A phenylalanine at the very end of the target chain marks one edge of this site on the TY-Chap N-terminal domain-containing protein from Nocardia nova. The rest is largely a set of strands with mixed hydrophobic and polar side chains, bordered by an aspartate-rich stretch. The binder is an antibody Fv. All structures here, and all calls on whether binding rises, falls or holds, are computed rather than measured.

Target sequence: MDEVVALVRRTLAATTGDGDDVAVLTAGAGFVQWLGYPDAVQIEITHPALAQRKSWWRRSSPPNPLREAKIAALTDLGFTQGPVNYGREISTTELDWDQIAAIIASVLDRVLDVRDADSISIETF

Starting design: VH: EVQLVESGGGLVQPGGSLRLSCAASGFKNKIKNIHWVRQAPGKGLEWVASINTESGSTSYADSVKGRFTISADTSKNTAYLQMNSLRAEDTAVYYCARGHLLPDLGGVILLYGYWGQGTLVTVSS VL: DIQMTQSPSSLSASVGDRVTITCRASQSVDDGSVAWYQQKPGKAPKLLIYSADRLYSGVPSRFSGSRSGTDFTLTISSLQPEDFATYYCQQSESSSSATFGQGTKVELK

This is the structural model for those sequences.
Amino acid sequence: MDEVVALVRRTLAATTGDGDDVAVLTAGAGFVQWLGYPDAVQIEITHPALAQRKSWWRRSSPPNPLREAKIAALTDLGFTQGPVNYGREISTTELDWDQIAAIIASVLDRVLDVRDADSISIETF
Amino acid sequence: EVQLVESGGGLVQPGGSLRLSCAASGFKNKIKNIHWVRQAPGKGLEWVASINTESGSTSYADSVKGRFTISADTSKNTAYLQMNSLRAEDTAVYYCARGHLLPDLGGVILLYGYWGQGTLVTVSS
Amino acid sequence: DIQMTQSPSSLSASVGDRVTITCRASQSVDDGSVAWYQQKPGKAPKLLIYSADRLYSGVPSRFSGSRSGTDFTLTISSLQPEDFATYYCQQSESSSSATFGQGTKVELK
Repeated sequence: MDEVVALVRRTLAATTGDGDDVAVLTAGAGFVQWLGYPDAVQIEITHPALAQRKSWWRRSSPPNPLREAKIAALTDLGFTQGPVNYGREISTTELDWDQIAAIIASVLDRVLDVRDADSISIETF
Repeated sequence: EVQLVESGGGLVQPGGSLRLSCAASGFKNKIKNIHWVRQAPGKGLEWVASINTESGSTSYADSVKGRFTISADTSKNTAYLQMNSLRAEDTAVYYCARGHLLPDLGGVILLYGYWGQGTLVTVSS
Repeated sequence: DIQMTQSPSSLSASVGDRVTITCRASQSVDDGSVAWYQQKPGKAPKLLIYSADRLYSGVPSRFSGSRSGTDFTLTISSLQPEDFATYYCQQSESSSSATFGQGTKVELK
């Protein structure tokens, strides 16, 4: 089992019992965070590379291949863009906690460029 | 059942003191962020104070600085609000709430997902 | 400091109506720093929407939120009898403090 997947799985177990627990996993400039419930999790992703800088006097930026690849990864993993962050709500009627942990670990790998578990800073609330 | 329960409200004369308690029960993890929010009769919500129970960091609204002190006893999963030099304008229902912090693109969002039922403080001659 | 101004201060509506409440920040704020709460008389506030458009667990899907610039909007697509309440927006720039709007009371017509 991937070391990152195991870390995420333990953090999910610690934060999904009461239905108002929060986990924030920081890797570099990006975050994966969730609001945990006994039977679901609401996951959000924040990374500067996902932002499209706007200057109100400029046209939109040309496509950034790195940003596009991260967006494609998030879309492949079932995340949708809100006004601020990419997010996904997953019910345990849809996926079990091991599968949810694998999805979160894939976001850490493909979007936040995590290479090992030691690069992740964890806060729980 | 997850609960926050306030106690310690009552009638007090101007210049008097009261100590409010906020007891948390039913949560899997100890509460890390406790906030006090008050509501004067017929008025809106006003944030009063906060404590991070891990770091001991506290913050206060300008209207109460120097008069109110927030503290916590993590062994009892309880926060306290010591209110001194009370004034008529401190008359309100005082709620405790569990604060959650989510990092966000360009900032931090603060949520109050759990609230107590409130305790009434009346400051009157 | 940033102030949050809600409009209208009150409104009258019938069951089934579409209701829209606006919260305006006094200056530009970072995205996603707004939450919405419902409060019924004698009860504590209840979180409805966070990060401007995220539905809190257990909140009916008739509630939605949106943003346009410094304007944040709470919408109830088809008002139900239990939705007559006062609604507050909340903004935070700080990990340790919050600012609430003045409230919008939704009353039965």

Binder residues carry HC (heavy chain) or LC (light chain) and are numbered sequentially along each chain; residues without a prefix are the target's. At the start, CDR-H1 lies against Asp18, CDR-H3 crosses the strands at Val22, Val24, Phe31 and Gln33, and the light chain covers Leu35, Tyr37, Gln42, Pro83 and Val84. Each step applies swaps to the working design, the best one so far.

Step 1 combines HC Lys28→Thr, HC Asn33→Tyr, LC Tyr50→Val and LC Ser57→Asp. The verdict is reduced predicted binding, and the swaps are dropped. HC Lys28 had hydrogen-bonded to Ala13 and Asp18, and LC Tyr50 had covered Leu35 while bonding to Gln42. Shorter side chains may fail to span those gaps, but the variant cannot be placed reliably on the target, so its contacts are unknown.

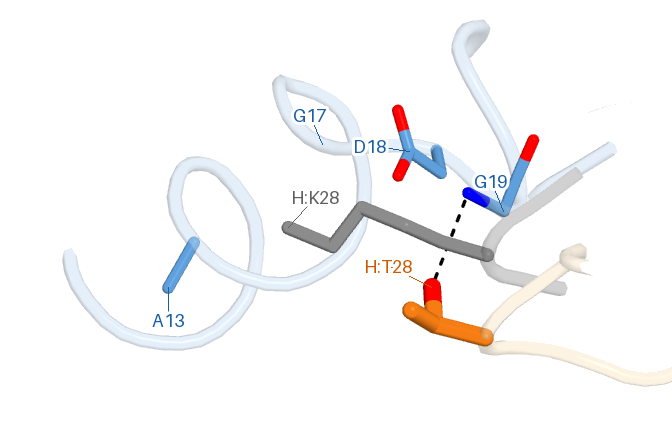
HC Lys28→Thr near Ala13, Gly17 and Asp18, with the old side chain in gray, the new one in orange and target residues in blue. Throughout, dashed lines are the polar contacts of just the one model drawn; the text follows the consensus of the predictions, so the two can differ.

Step 2, HC Leu102→Tyr with LC Ser57→Gly, is annotated as probably neutral for predicted binding. HC Tyr102 keeps the leucine's contacts with Val22 and Gln33 and adds Leu35. LC Gly57 retains the backbone hydrogen bond to Tyr37 but no longer rests against it, and HC Asp104 leaves Val84. Gains and losses may cancel, and neither swap is kept.

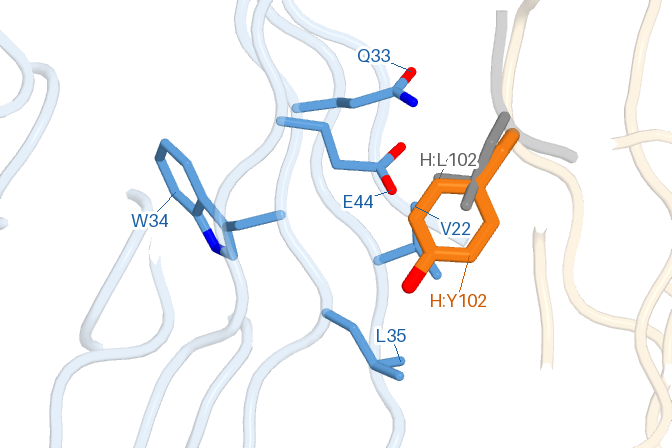
HC Leu102→Tyr with Val22, Gln33 and Leu35.

Step 3 pairs HC Asn29→Met with LC Asp53→Leu. As far as modelled binding goes, the pair is detrimental and is set aside. HC Asn29 had hydrogen-bonded to the Ala14 backbone, and LC Asp53 had touched Pro83. A methionine side chain cannot donate that bond, which is one possible cost, though there is no dependable structure to check.

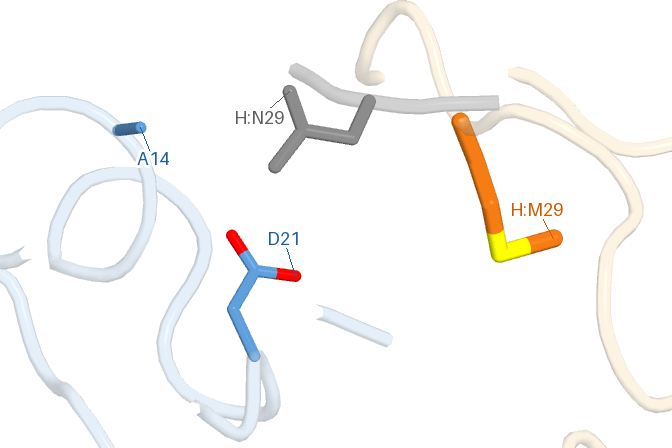
HC Asn29→Met beside Ala14 and Asp21, with the variant overlaid on the earlier pose.

Step 4 makes LC Gly32→Asp, LC Tyr56→Leu and LC Ser57→Asp. With the working design as the baseline, this lowers predicted affinity and is not kept. The new pose is uncertain, but leucine cannot reproduce the hydrogen bond from LC Tyr56 to Asp20. Extra carboxylates may also be unwelcome on an already acidic target.

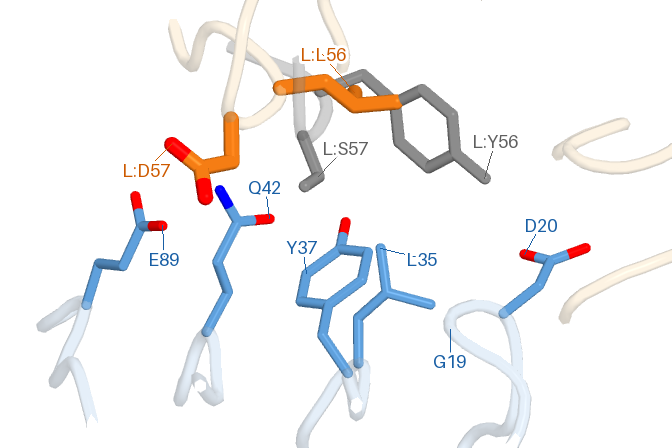
LC Ser57→Asp and LC Tyr56→Leu near Asp20, Leu35 and Tyr37, overlaid on the earlier pose.

Step 5 evaluates HC Asn29→Gln, LC Tyr56→Met and LC Ser57→Asp. This binder is expected to bind more weakly than the working design and is discarded. Methionine might cover Leu35 as LC Tyr56 did, but it has no hydroxyl for Asp20; no trustworthy pose is available to confirm this. LC Ser57→Asp recurs among the weaker variants, always with other swaps, so its own share is unclear.

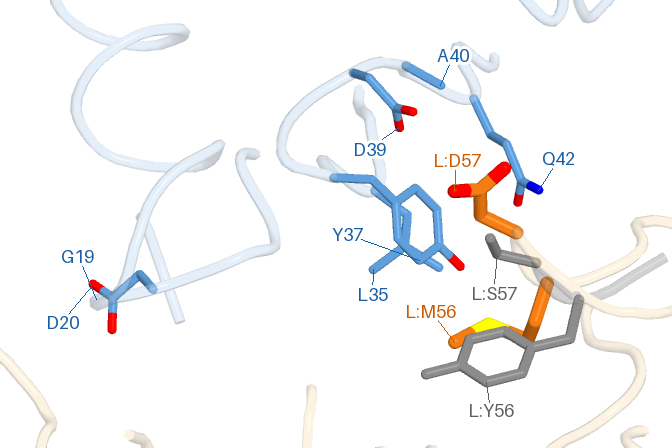
LC Ser57→Asp and LC Tyr56→Met with Asp20, Leu35, Tyr37 and Asp39.

Step 6 brings HC Phe27→Asn, HC Gly113→His, HC Tyr114→Gln and LC Ser51→Lys. In our screen, the set is predicted to weaken binding and goes no further. It removes the rings that lay against Asp18 (HC Phe27) and Asp20 (HC Tyr114), and adds bulk where HC Gly113 skimmed Asp20. A poorer fit to the acidic stretch is plausible, although the complex is unresolved.

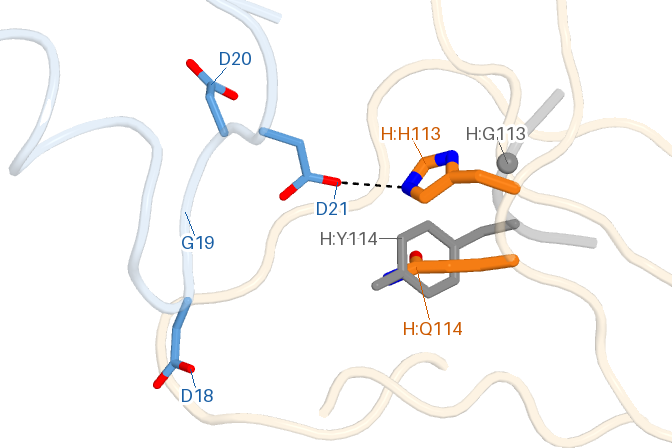
HC Tyr114→Gln and HC Gly113→His beside Asp18, Gly19, Asp20 and Asp21.

Step 7 makes HC Leu101→Met, HC Leu105→Lys, LC Tyr50→Asp and LC Tyr56→Gly. The computed verdict is reduced binding, so the working design stands. HC Leu105 had met Thr46 and Ala51, while the two LC tyrosines had covered Leu35 and bonded to Gln42 and Asp20. Losing both rings probably leaves Leu35 exposed, but the model settles on no reliable arrangement.

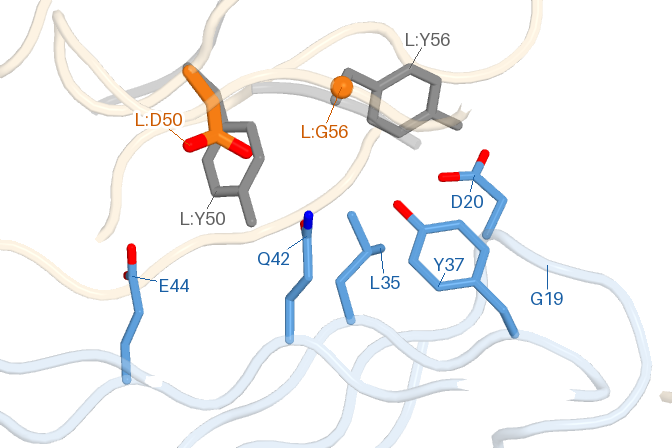
LC Tyr50→Asp and LC Tyr56→Gly around Asp20, Leu35 and Gln42, superimposed on the earlier pose.

Step 8, HC Arg98→Ile with HC Leu102→Val, goes down as a worse binder by prediction and is dropped. HC Arg98 had formed a salt bridge with Asp21 and a hydrogen bond to the Phe125 backbone, neither of which an isoleucine side chain can make. Valine also has less reach than HC Leu102 toward Val22 and Gln33. Either loss could matter, and the new contacts are undetermined.

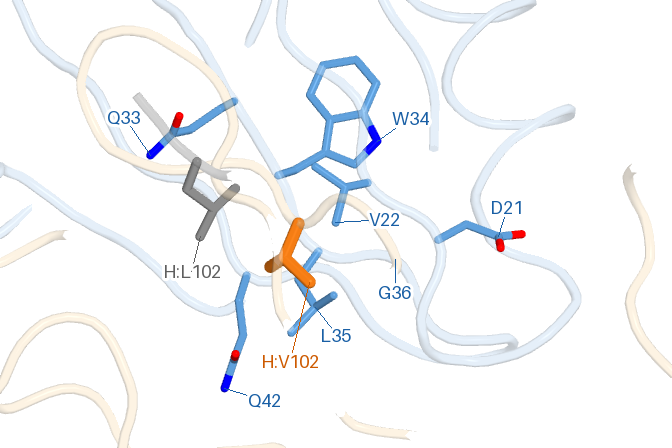
HC Leu102→Val near Val22, Gln33 and Leu35, superimposed on the earlier pose.

Step 9 pairs HC Pro103→Lys with HC Leu105→Val in CDR-H3. As far as predicted binding goes, this is highly beneficial, and both swaps enter the working design. HC Lys103 preserves the proline's contacts with Val24 and Phe31 and its backbone hydrogen bond to Gln33, and adds a salt bridge to Glu123. Lysine seems suited to this spot because its carbon chain can cover the hydrophobic patch while its amine reaches the acid.

HC Val105 stays on Thr46 but gives up Ala51. Among the changes elsewhere, HC Asn29 gains a hydrogen bond to Asp21 and the light chain loses its bonds to Gln42. The salt bridge is an appealing explanation, but neither swap is tested alone.

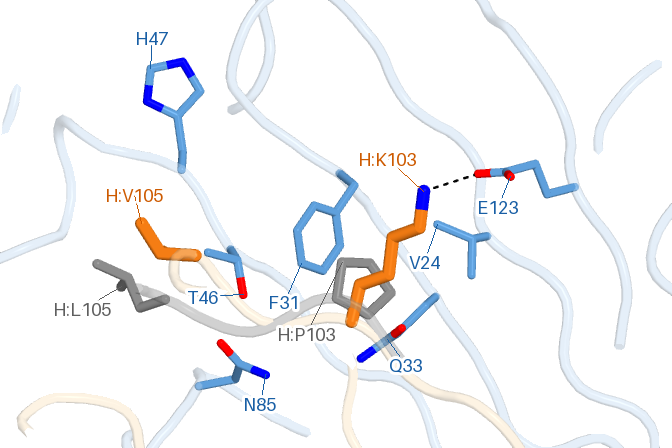
HC Pro103→Lys and HC Leu105→Val with Val24, Phe31, Thr46 and Glu123.

Step 10 makes HC Asn29→Arg, HC His100→Ile, HC Leu101→Gln and HC Val108→Tyr. Against the working design, the set raises predicted affinity, and all four are carried forward. HC Arg29 trades the asparagine's hydrogen bonds to Ala14 and Asp21 for a salt bridge with Asp21 and a backbone bond to Asp18. HC Tyr108 bonds to Glu123 and leans on Phe125, where valine had no lasting contact.

HC Ile100 stays against Asp20 and Leu35 but loses Val22 and the histidine's hydrogen bonds, while HC Gln101 remains on Phe125. The new charge pair and aromatic contact may together outweigh those losses.

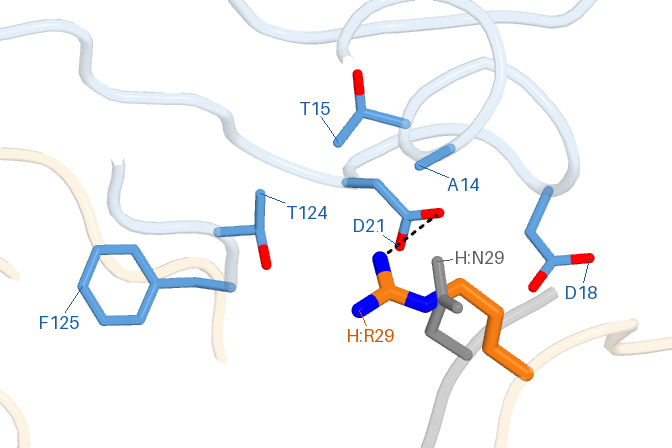
HC Asn29→Arg among Ala14, Asp18, Asp21 and Thr124.

Step 11 evaluates HC Ile100→Leu, HC Tyr114→Arg and LC Arg54→Asn. The variant is computed to bind more weakly than the working design and is not kept. HC Leu100 touches the same residues as isoleucine. HC Arg114 gains a salt bridge to Asp20 but loses the ring's fit against Gly19 and Asp20, and LC Asn54 bonds to Glu44 in place of Asn85. An added salt bridge evidently does not guarantee a gain.

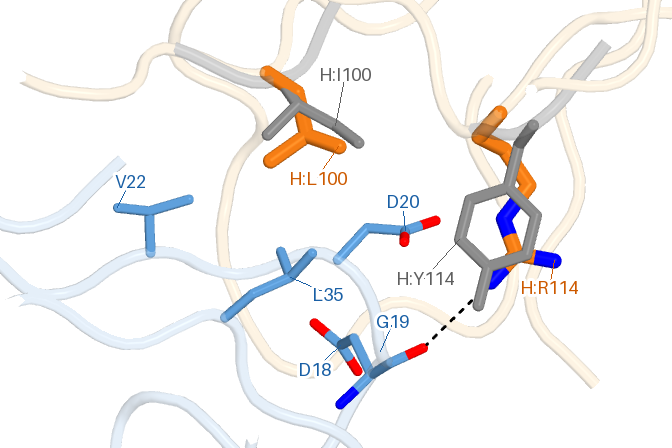
HC Ile100→Leu and HC Tyr114→Arg with Asp18, Gly19, Asp20 and Leu35.

Step 12 brings HC Arg29→Phe, HC Val105→Gly, LC Arg54→Ile and LC Glu93→Val. Our screen predicts much weaker binding, and the set is discarded. HC Phe29 loses the arginine's hold on Asp18 and Asp21, and its neighbours also shed contacts with Asp18. LC Ile54 lies against Gln42 and Glu44 instead of bonding to Asn85. The other two positions have little or no contact either way, so the likely cost is replacing arginines with hydrophobic groups on an acidic surface.

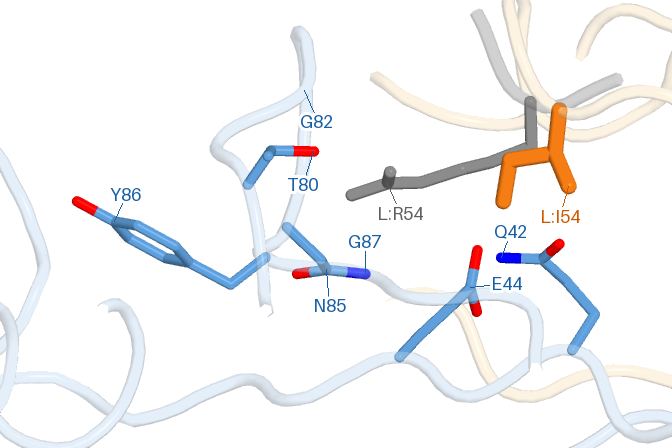
LC Arg54→Ile near Gln42, Glu44 and Asn85.

Step 13 pairs HC Gly113→Phe with LC Tyr50→His. The verdict is sharply reduced predicted binding, and neither is kept. LC His50 preserves the tyrosine's contacts with Leu35 and Gln42. HC Phe113 reaches Leu35, where glycine only grazed Asp20, but HC Phe27 and HC Arg29 lose Asp18 and HC Arg98 rearranges its contacts. The ring may disturb the surrounding loops, although the contacts do not explain so large a drop.

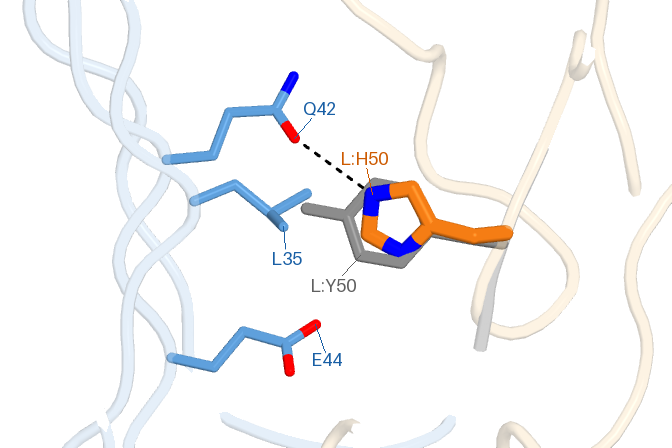
LC Tyr50→His with Leu35, Gln42 and Glu44.

Step 14 makes HC Phe27→Pro, HC Tyr108→Glu, LC Asp31→Phe and LC Gly32→Arg. It is annotated as a far worse binder by prediction and is dropped. The binder shifts on the target, with HC Pro27 meeting Pro38 and CDR-H1 losing its bonds to Asp18. HC Glu108 gives up Glu123 and Phe125, perhaps through charge repulsion, and neither LC replacement holds Val84.

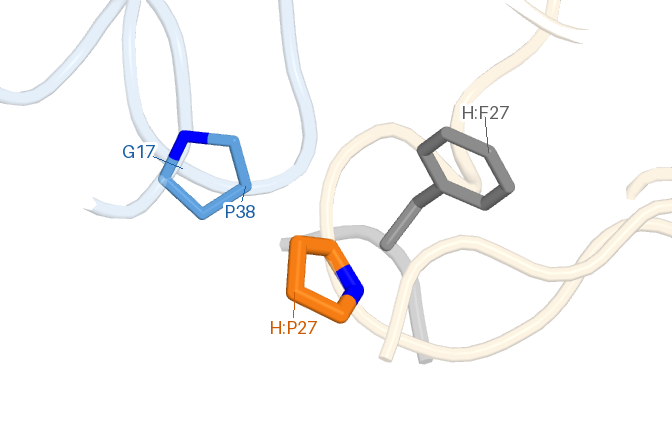
HC Phe27→Pro with Gly17 and Pro38, the old binder overlaid on the new pose.

Step 15 combines HC Gly113→Ala, LC Asp31→Tyr and LC Ser57→Gln. For modelled binding the combination is detrimental, and the working design stands. The LC positions keep Val84 and Tyr37, respectively. HC Ala113 makes no stable contact, while HC Phe27 and HC Lys28 lose contacts with Asp18. Every replacement of HC Gly113 has accompanied a decline, suggesting that the loop needs glycine's small size or flexibility, though none is tested alone.

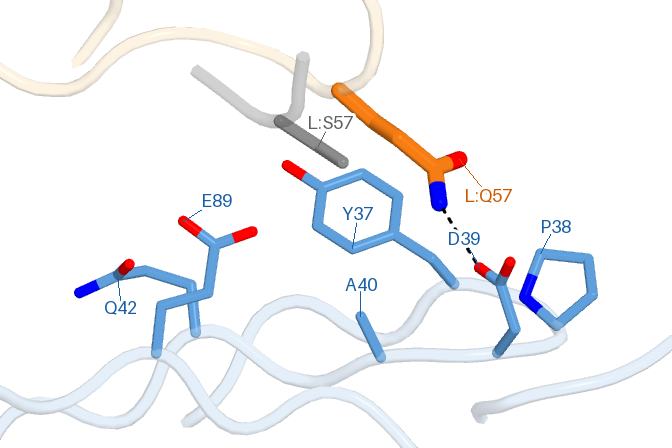
LC Ser57→Gln beside Tyr37, Pro38 and Asp39.

Step 16 makes HC Asp104→Ala, LC Gly32→Asn and LC Ala52→Leu. Relative to the working design, this raises predicted affinity, and all three are adopted. Both LC positions had only brushed Val84; now LC Asn32 sits against it and LC Leu52 against Pro83. HC Ala104 lightly touches Phe31 in place of an aspartate with no steady partner. HC Lys32 gains a bond to Thr124, while LC Asp31 leaves Val84 and LC Arg54 loses the Asn85 backbone. Fuller coverage of this target loop and less negative charge may both help.

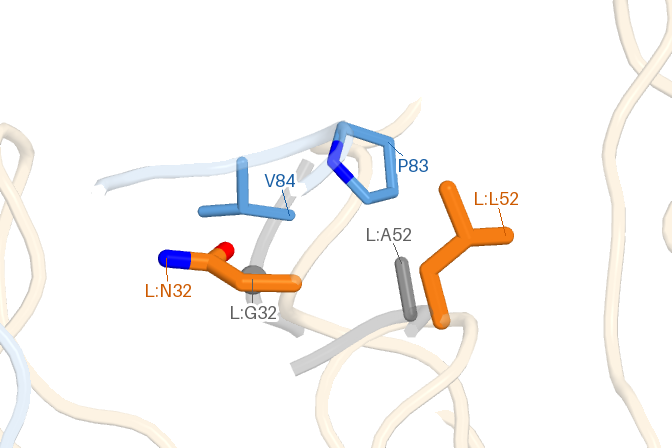
LC Ala52→Leu and LC Gly32→Asn with Pro83 and Val84.

Step 17 evaluates HC Tyr114→Phe and LC Asp53→Glu. This binder is predicted to bind about as strongly as the working design, which is retained. HC Phe114 loses the hydrogen bond to the Asp18 backbone but lies against Gly19 and Asp20, and LC Glu53 stays on Pro83. The ring of HC Tyr114 therefore seems to matter more than its hydroxyl.

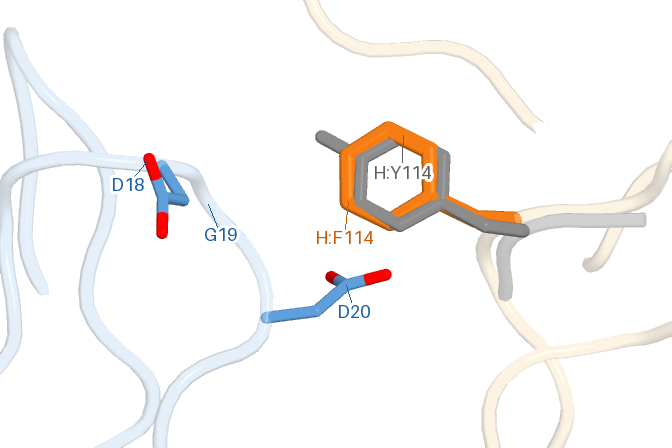
HC Tyr114→Phe beside Asp18, Gly19 and Asp20.

The best design overall comes from step 16 and carries the swaps of steps 9, 10 and 16. It is predicted to bind far better than the start, with a confidently modelled interface.

Final design: VH: EVQLVESGGGLVQPGGSLRLSCAASGFKRKIKNIHWVRQAPGKGLEWVASINTESGSTSYADSVKGRFTISADTSKNTAYLQMNSLRAEDTAVYYCARGIQLKAVGGYILLYGYWGQGTLVTVSS VL: DIQMTQSPSSLSASVGDRVTITCRASQSVDDNSVAWYQQKPGKAPKLLIYSLDRLYSGVPSRFSGSRSGTDFTLTISSLQPEDFATYYCQQSESSSSATFGQGTKVELK

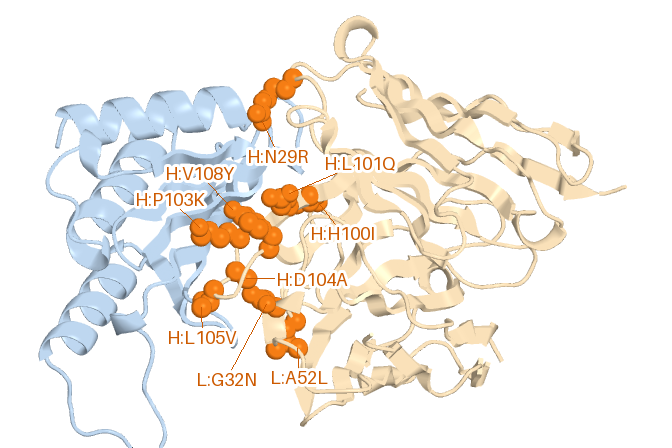
The whole final complex, with the target in pale blue, the binder in pale orange and side chains that differ from the start as orange spheres.

The predictions favor a binder that meets the acidic stretch from Asp18 to Asp21 with positive charge and aromatic rings. HC Arg29 and HC Arg98 pair with Asp21, HC Phe27 and the CDR-H1 backbone hold Asp18, and HC Tyr114 and LC Tyr56 lie against Asp20. Phenylalanine appears to be an acceptable substitute for HC Tyr114.

Across the strands, they favor leucine or tyrosine at HC 102 over Val22 and Gln33, and side chains that combine a nonpolar body with a polar tip. HC Tyr108 links Phe125 and Glu123, and HC Lys103 covers Val24 and Phe31, although its salt bridge to Glu123 is absent from the final model. On the light chain, they favor LC Tyr50 at Leu35 and Gln42, LC Arg54 at Asn85, and enough bulk at LC 32 and LC 52 to reach Val84 and Pro83.

The predictions argue against adding acidic residues, replacing the interface arginines, removing the tyrosines at LC 50 and LC 56, or giving HC Gly113 a side chain. Because every step changes several residues, these preferences are inferred from combinations of swaps.